# Interface mutations in a minibinder designed against an mRNA interferase

Target, an mRNA interferase from the Bacteroidota/Chlorobiota group: MKSKTIEIKQGDICLVDFNPTLSDEIKKIRPAIIINGDFAIGLDLKIVAPITTWKNDFEKIWWLYKLVPNKQNGLNVKSAVNCYQIRCISIERIVRKLGNESKELEEIIATAQNCIEIV

Starting binder, 92 residues: MTEAEALREMERIAEDLARTGDYRATRRRVRRLLREVEGLPPDQVARMRRFARRVLRNAGFFEKRGPTSNFIRQVEFIARKIGAARRRVLRQ

Backbone model:
């Protein structure tokens, strides 16, 4: 029997189980992009931004980053990366890898940085 | 030049980037503004440099990928934050 090890790295888009959650937090099993640097920290944790289906109302919202689906990122529909609802998760919440978004990763991280920038 | 005047010019630069997509003009105007503020107190120069970095990063995104709605929204947000900083300075 062969054991297959999947390394999860920055920019990977993964299916993540966010349950249980509270109040306005993202719920259910949803795609998310891994945004933390690939540092060894001694903990099995990732920082993610959840992904939801794009809606036209989102066009006014600066912290939702629009992604077009493609083969590399593994998304099936026009999507929004929710850069405001960044969450630290256990790797145990990761169901599987869907793809990788290396092309627009820098821009997604810049959007997330704007959410925590000193003003 | 006062800090309030410098913040107003930086705000206008960001607004114009969002409206026109002209990242070359943006770079020139930011460089000129940073030279004009060199005489301000160090903390004010540091703030101007932080805003300049954000505006220039977005100018780079416009150069790389064009004026997508993602980048326009980001620059409009940055312009609003610069304006808020200016209003705080004027209340002091």
């Amino acid at each position: 029997m062969k054991s297959k090890t999947i390394e999860i790295k920055q920019g990977d888009i993964c299916l993540v189980d966010f349950n249980p959650t509270l109040s306005d937090e993202i719920k259910k099993i949803r795609p998310a992009i891994i945004i933390n640097g690939d540092f060894a920290i001694g903990l099995d944790l990732k920082i993610v931004a959840p992904i939801t289906t794009w809606k036209n109302d989102f066009e006014k919202i600066w912290w939702l980053y629009k992604l077009v689906p493609n083969k590399q990122n593994g998304l099936n529909v026009k999507s929004a990366v929710n850069c405001y609802q960044i969450r630290c998760i256990s790797i145990e919440r990761i169901v599987r890898k869907l793809g990788n978004e290396s092309k627009e990763l820098e821009e997604i991280i810049a959007t997330a940085q704007n959410c925590i920038e000193i003003v | 030049m006062t800090e309030a005047e410098a913040l107003r010019e930086m705000e206008r630069i960001a607004e114009d980037l969002a409206r026109t997509g002209d990242y070359r003009a943006t770079r020139r105007r930011v460089r000129r503004l940073l030279r004009e503020v060199e005489g301000l107190p160090p903390d004010q120069v540091a703030r101007m440099r932080r805003f300049a970095r954000r505006v220039l990063r977005n100018a780079g995104f416009f150069e790389k990928r064009g004026p997508t709605s993602n980048f326009i929204r980001q620059v409009e947000f940055i312009a609003r934050k610069i304006g808020a900083a200016r209003r705080r300075v004027l209340r002091q």

The site comprises an acidic target helix bearing E106, E107, A110, T111, Q113 and N114, the tail that follows it, and a loop and strand running from K60 to K66. Binder helix 3 lies along the target helix, placing F61 against target E106, E107 and A110. Binder helix 4 presents N70, R73, Q74 and F77 to the region around target W62, and its K81 reaches target V119 in the tail.

All structures and binding effects described here are computed, and none of the binders has been made or assayed. Each variant mutates the working design, meaning the best binder so far, which is initially the starting sequence.

## 1. F61R+R73G

F61R+R73G is predicted to be deleterious. In the working design, F61 covers part of the target helix, while R73 forms a salt bridge with target E59 and hydrogen-bonds to the backbone of target I61 and L64. The variant cannot be placed reliably on the target, so its contacts are unknown and either mutation could be responsible.

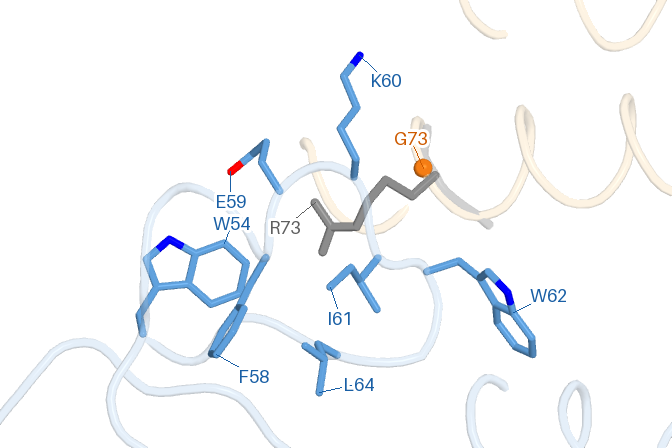
R73G beside target E59, I61, W62 and L64, with the old side chain in gray, the new residue in orange and target residues in blue. Each close-up shows one of several predicted models, with close polar atoms joined by dashes; some don't hold up in repeat predictions, and the text doesn't count them.

## 2. F61Y+R80H

The prediction for F61Y+R80H is deleterious. Tyrosine adds a hydroxyl to the ring lying against target E106, E107 and A110, and histidine replaces an arginine that only grazes target W62. These look like modest changes at the interface, and without a dependable model of the complex the result is unexplained.

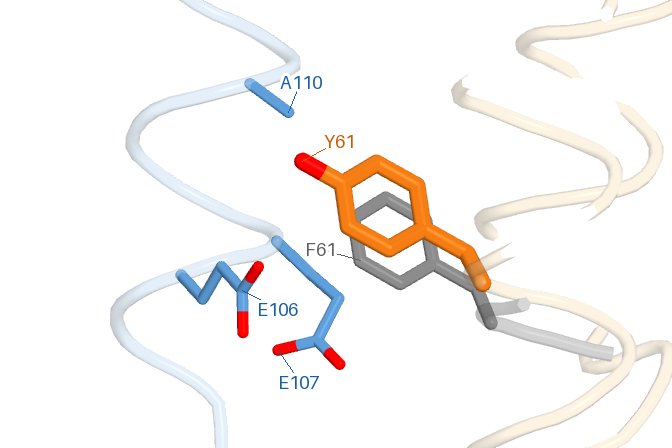
F61Y with target E106, E107 and A110.

## 3. S69M+R73M

S69M+R73M is expected to be deleterious. Both original side chains engage target E59, serine by a hydrogen bond and arginine by a salt bridge. Methionine can reproduce neither, which may matter, although the variant's binding geometry is too uncertain to confirm this.

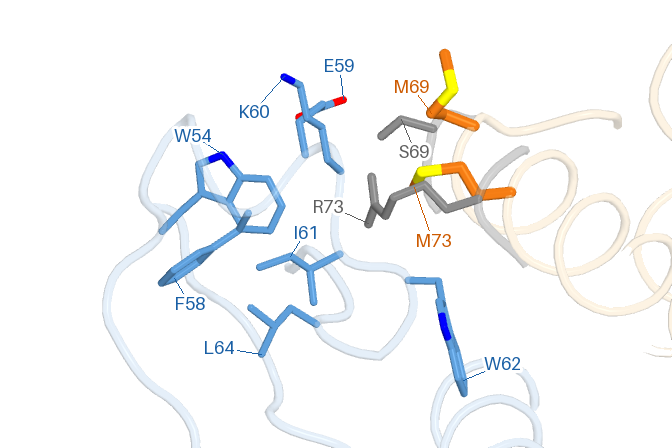
S69M and R73M near target E59, K60 and W62.

## 4. F61T+N70P

Combining F61T with N70P has a deleterious predicted effect. Threonine offers the target helix much less surface than phenylalanine. Proline lacks the amide with which binder N70 hydrogen-bonds to the backbone of target K66, and it constrains the binder's own backbone. Both explanations are tentative, since no reliable bound arrangement emerges.

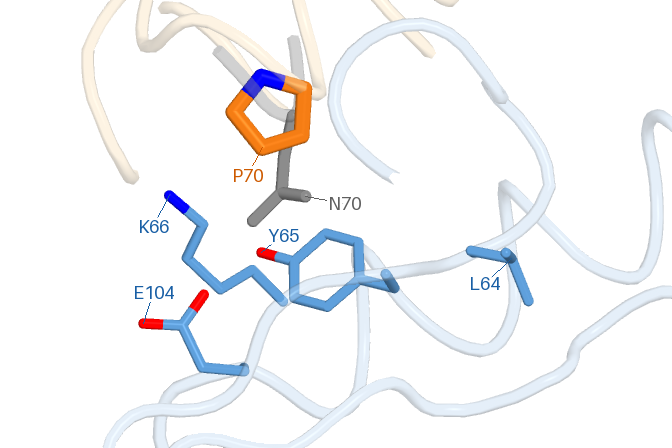
N70P beside target L64, Y65 and K66.

## 5. F71L+R73G

F71L+R73G is predicted to be neutral and is not retained. Packing of binder position 71 on target E107 dwindles, and the network around R73 is reduced to a glancing contact with target W62. Elsewhere, binder F51 gains contact with target V119. R73 thus appears dispensable despite its extensive contacts, which points toward F61R as the liability in variant 1, unless F71L compensates here.

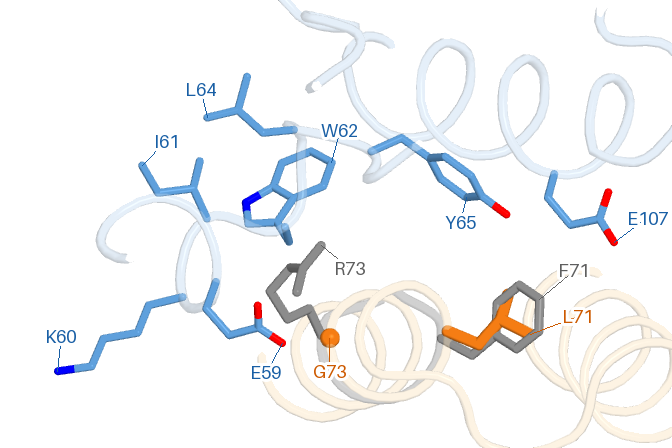
F71L and R73G with target E59, W62 and E107.

## 6. N58Y+K81L

N58Y+K81L is predicted to be strongly beneficial and becomes the working design. Whereas N58 has no persistent partner, the longer tyrosine hydrogen-bonds to target N114. Leucine keeps the contact that K81 makes with target V119, offering that nonpolar side chain an uncharged neighbour. Binder F51 also settles against target V119, and binder Q74 against target W62. Either mutation, or both, could account for the gain.

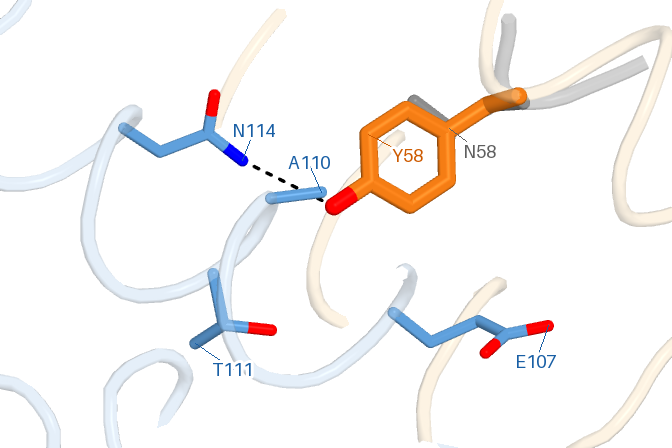
N58Y with target A110, T111 and N114.

## 7. R73N+Q74N

The predicted effect of R73N+Q74N is beneficial, and both mutations are carried forward. N73 gives up the salt bridge to target E59 and hydrogen-bonds to its backbone, while remaining against target K60 and W62. N74 preserves the glutamine's hydrogen bonds to target N114 and the W62 backbone. Binder Y58 gains contact with target A110 and binder L81 with target E117, as binder F51 leaves the tail. Shorter side chains may supply similar polar contacts at a lower cost in flexibility.

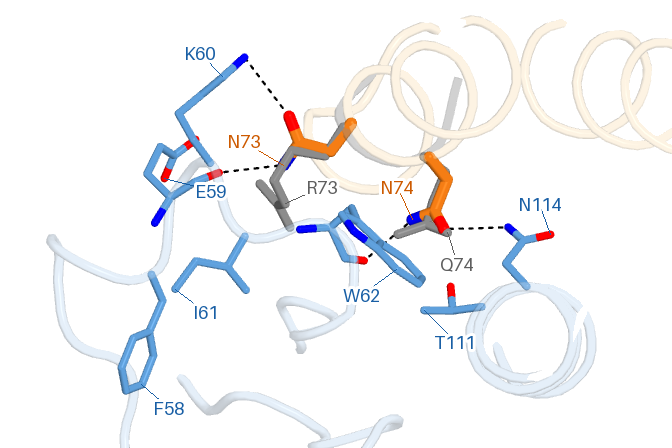
R73N and Q74N among target E59, K60, W62 and N114.

## 8. N74M+F77I

For N74M+F77I, the prediction is strongly deleterious. Methionine rests against target W62, T111 and N114 but forfeits the asparagine's hydrogen bonds. Isoleucine still meets target W62 but, unlike F77, does not reach target N114. Covering polar groups without a bonding partner is a plausible cost, as is losing the aromatic ring.

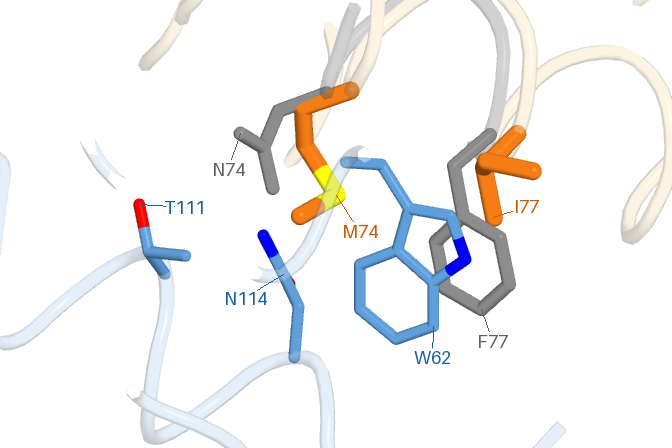
N74M and F77I with target W62, T111 and N114.

## 9. Y58T+F61W

Y58T+F61W is computed to be strongly deleterious. The short threonine loses the tyrosine's contacts with target A110 and N114. Tryptophan covers the same target residues as F61, yet binder K64 loses its salt bridge to target E106 and binder N74 disengages from target W62. The missing tyrosine, the bulkier ring or both may unsettle the fit.

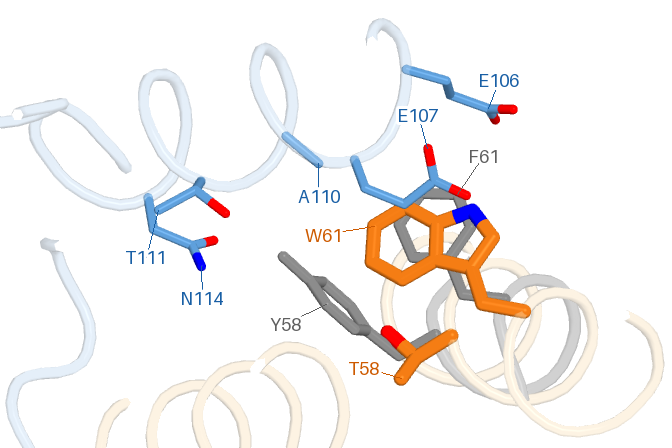
Y58T and F61W along target E106, E107, A110 and N114.

## 10. Y58L+L81E

A strongly deleterious effect is predicted for Y58L+L81E. Leucine at position 58 makes no lasting contact, so the hydrogen bond to target N114 disappears. E81 only brushes target V119, where L81 lies against both that residue and target E117. Repulsion between the glutamates may add to the loss, which occurs despite a new salt bridge from binder R53 to target E117.

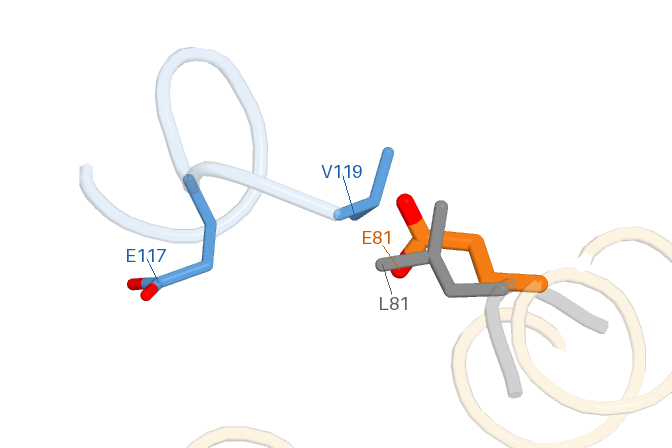
L81E beside target E117 and V119.

## 11. R54V+F61L

R54V+F61L is predicted to be strongly deleterious. Valine still touches target E117 but lacks the arginine's salt bridge to it and its hydrogen bonds to target N114 and the Q113 backbone. L61 keeps target E106 and E107, but neither it nor binder Y58 now covers target A110. Lost polar contacts and lost packing are both candidate causes.

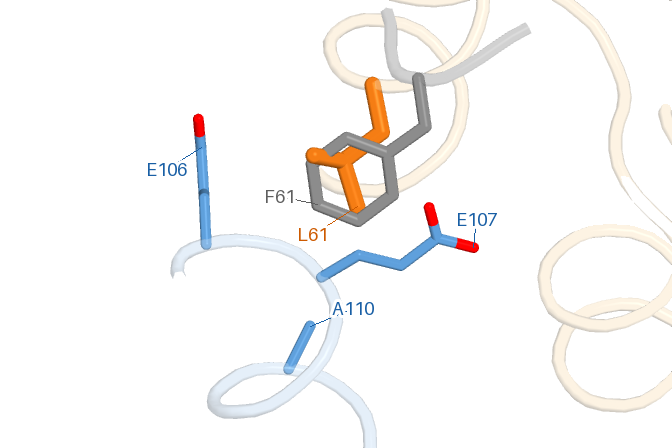
F61L against target E106, E107 and A110.

## 12. F61V+R80K

Together, F61V+R80K are expected to be strongly deleterious. Of the phenylalanine's partners, valine retains only target E107, and salt bridges from binder K64 and R65 to target E106 and E107, respectively, are lost. K80 drops an already marginal contact with target W62. The smaller side chain at position 61 seems the likelier cause, although it is not isolated.

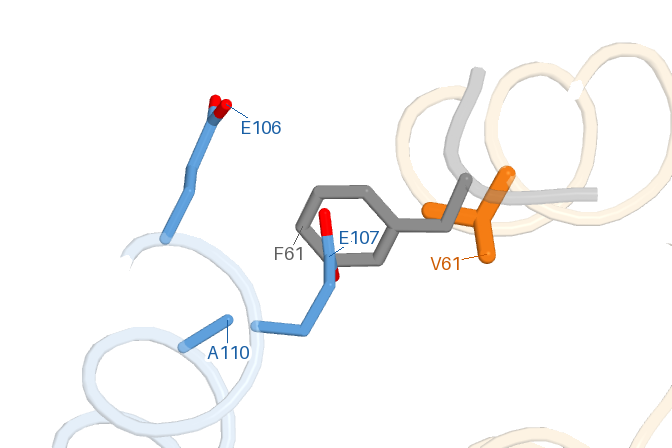
F61V facing target E106, E107 and A110.

## 13. Y58F+F61H

The modelled effect of Y58F+F61H is strongly deleterious. Binder F58 stays on target A110 but, lacking the hydroxyl, cannot hydrogen-bond to target N114. The smaller, more polar histidine contacts target E106 and E107 without reaching A110. Aromatic character alone therefore appears insufficient in at least one of these positions.

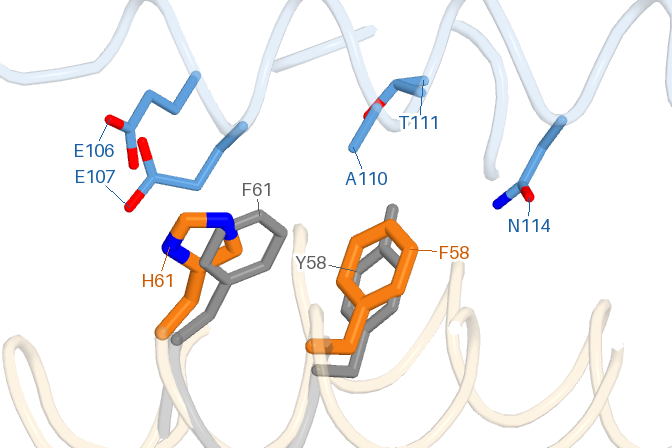
Y58F and F61H with target E106, E107, A110 and N114.

## 14. F61M+E76F

F61M+E76F is predicted to be deleterious. Methionine maintains packing with target E106 and E107 but not with A110. Neither residue at binder position 76 engages the target consistently in this comparison, suggesting that a flexible chain at position 61 is an imperfect substitute for the flat ring.

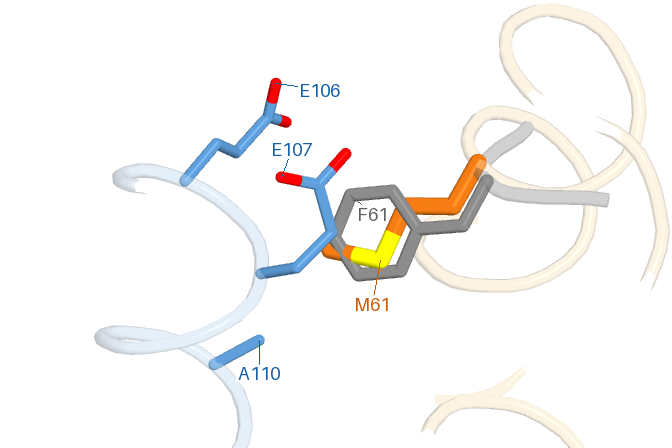
F61M near target E106, E107 and A110.

## 15. R57Q+N70Y

Pairing R57Q with N70Y is predicted to be strongly deleterious. R57 forms a salt bridge with target E106, lies over target A110 and hydrogen-bonds to target Q113, whereas glutamine merely skims the latter two. Y70 remains against target Y65 and K66 but loses the asparagine's bond to the K66 backbone. Each mutation removes polar anchoring, so both may contribute.

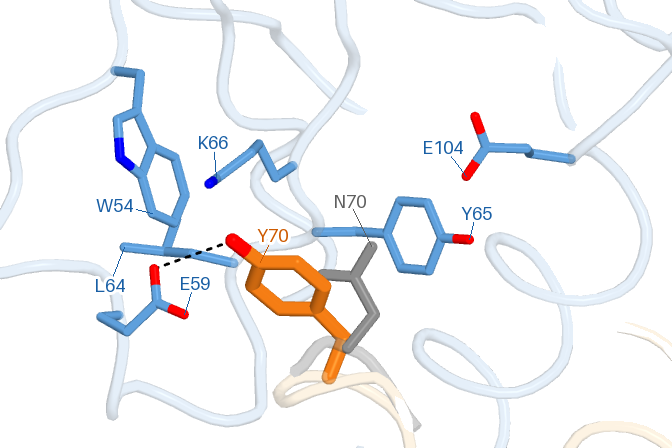
N70Y next to target L64, Y65 and K66.

## 16. F61K+N74V

The computed outcome of F61K+N74V is deleterious. Lysine gains a salt bridge with target E107 at the expense of packing on target E106 and A110. Valine cannot make the hydrogen bonds of N74 and scarcely reaches target W62, T111 or N114. The added charge pairing apparently does not offset these losses.

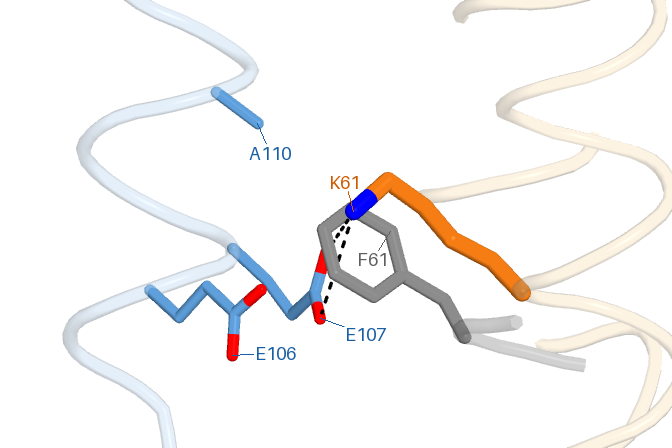
F61K with target E106, E107 and A110.

## 17. R54I+F71Q

R54I+F71Q is predicted to be beneficial and joins the working design. Isoleucine retains packing on target E117 without the arginine's polar contacts. Q71 lies against target E107, as F71 does, and adds a hydrogen bond to it, plausibly because an amide suits a carboxylate better than a phenyl ring does. Binder R65 also gains a salt bridge with target E104. The mutations cannot be credited separately, but the tolerated loss of R54 makes F61L the more probable liability in variant 11.

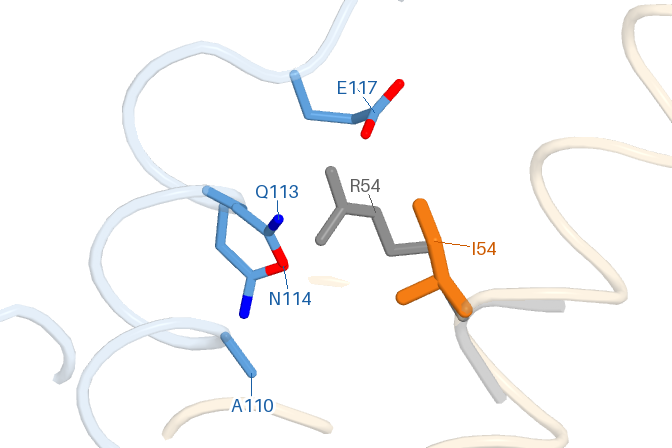
R54I near target Q113, N114 and E117.

## 18. F61R+N73L

A deleterious effect is expected from F61R+N73L. Arginine contacts only target E107, leaving the rest of the phenylalanine's footprint. Leucine stays against target K60 and W62 but loses the hydrogen bonds that N73 now makes to target K60 and the E59 backbone. Either loss could explain the outcome.

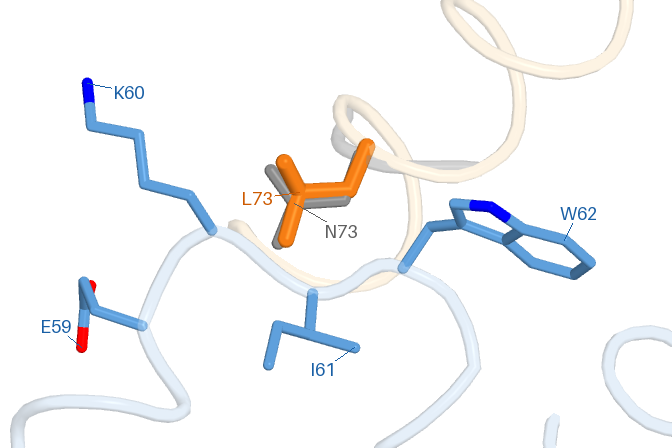
N73L beside target E59, K60 and W62.

## 19. Y58K+F61S

Y58K+F61S is predicted to be strongly deleterious. Both new side chains engage target E107, lysine through a salt bridge and serine through a hydrogen bond. The tyrosine's bond to target N114 and the phenylalanine's broad packing are gone, and extra polar contacts to a single glutamate seem a poor exchange.

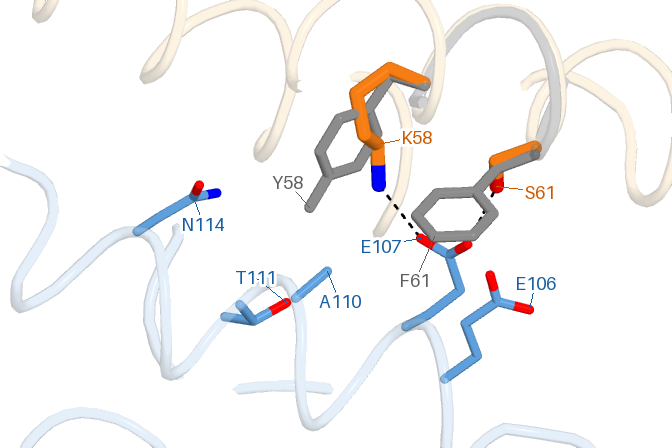
Y58K and F61S with target E107, A110 and N114.

## Final design and interface preferences

The best design is variant 17, which carries R54I+N58Y+F71Q+R73N+Q74N+K81L. Relative to the starting binder, this combination is predicted to be strongly beneficial.

Final binder: MTEAEALREMERIAEDLARTGDYRATRRRVRRLLREVEGLPPDQVARMRRFARIVLRYAGFFEKRGPTSNQINNVEFIARLIGAARRRVLRQ

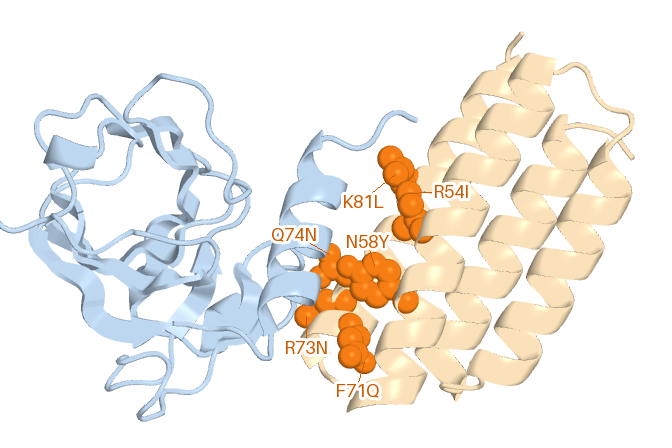
The final complex, with the target in pale blue, the binder in pale orange and side chains that differ from the start as orange spheres.

On binder helix 3, the predictions favor phenylalanine at position 61, spanning target E106, E107 and A110, and tyrosine at 58, reaching target N114. Every variant replacing either residue fares worse, although each carries a second mutation. Around them, the favored design uses hydrogen-bond donors, with R57 meeting target Q113 and Q71, on helix 4, meeting target E107.

Elsewhere on helix 4, the predictions favor short amides at positions 70, 73 and 74, bonded to the target backbone at K66, E59 and W62, respectively, with F77 alongside target W62 and N114. Near the target's tail, aliphatic side chains are accommodated, with I54 against target E117 and L81 against target E117 and V119. The arginines at binder positions 54 and 73 appear replaceable.

The predictions disfavor variants that trade the three asparagines for nonpolar or bulky residues, shorten R57 or put an acid at position 81. Although the target helix is acidic, they also disfavor variants that give up the rings at binder positions 58 and 61 for positive charge.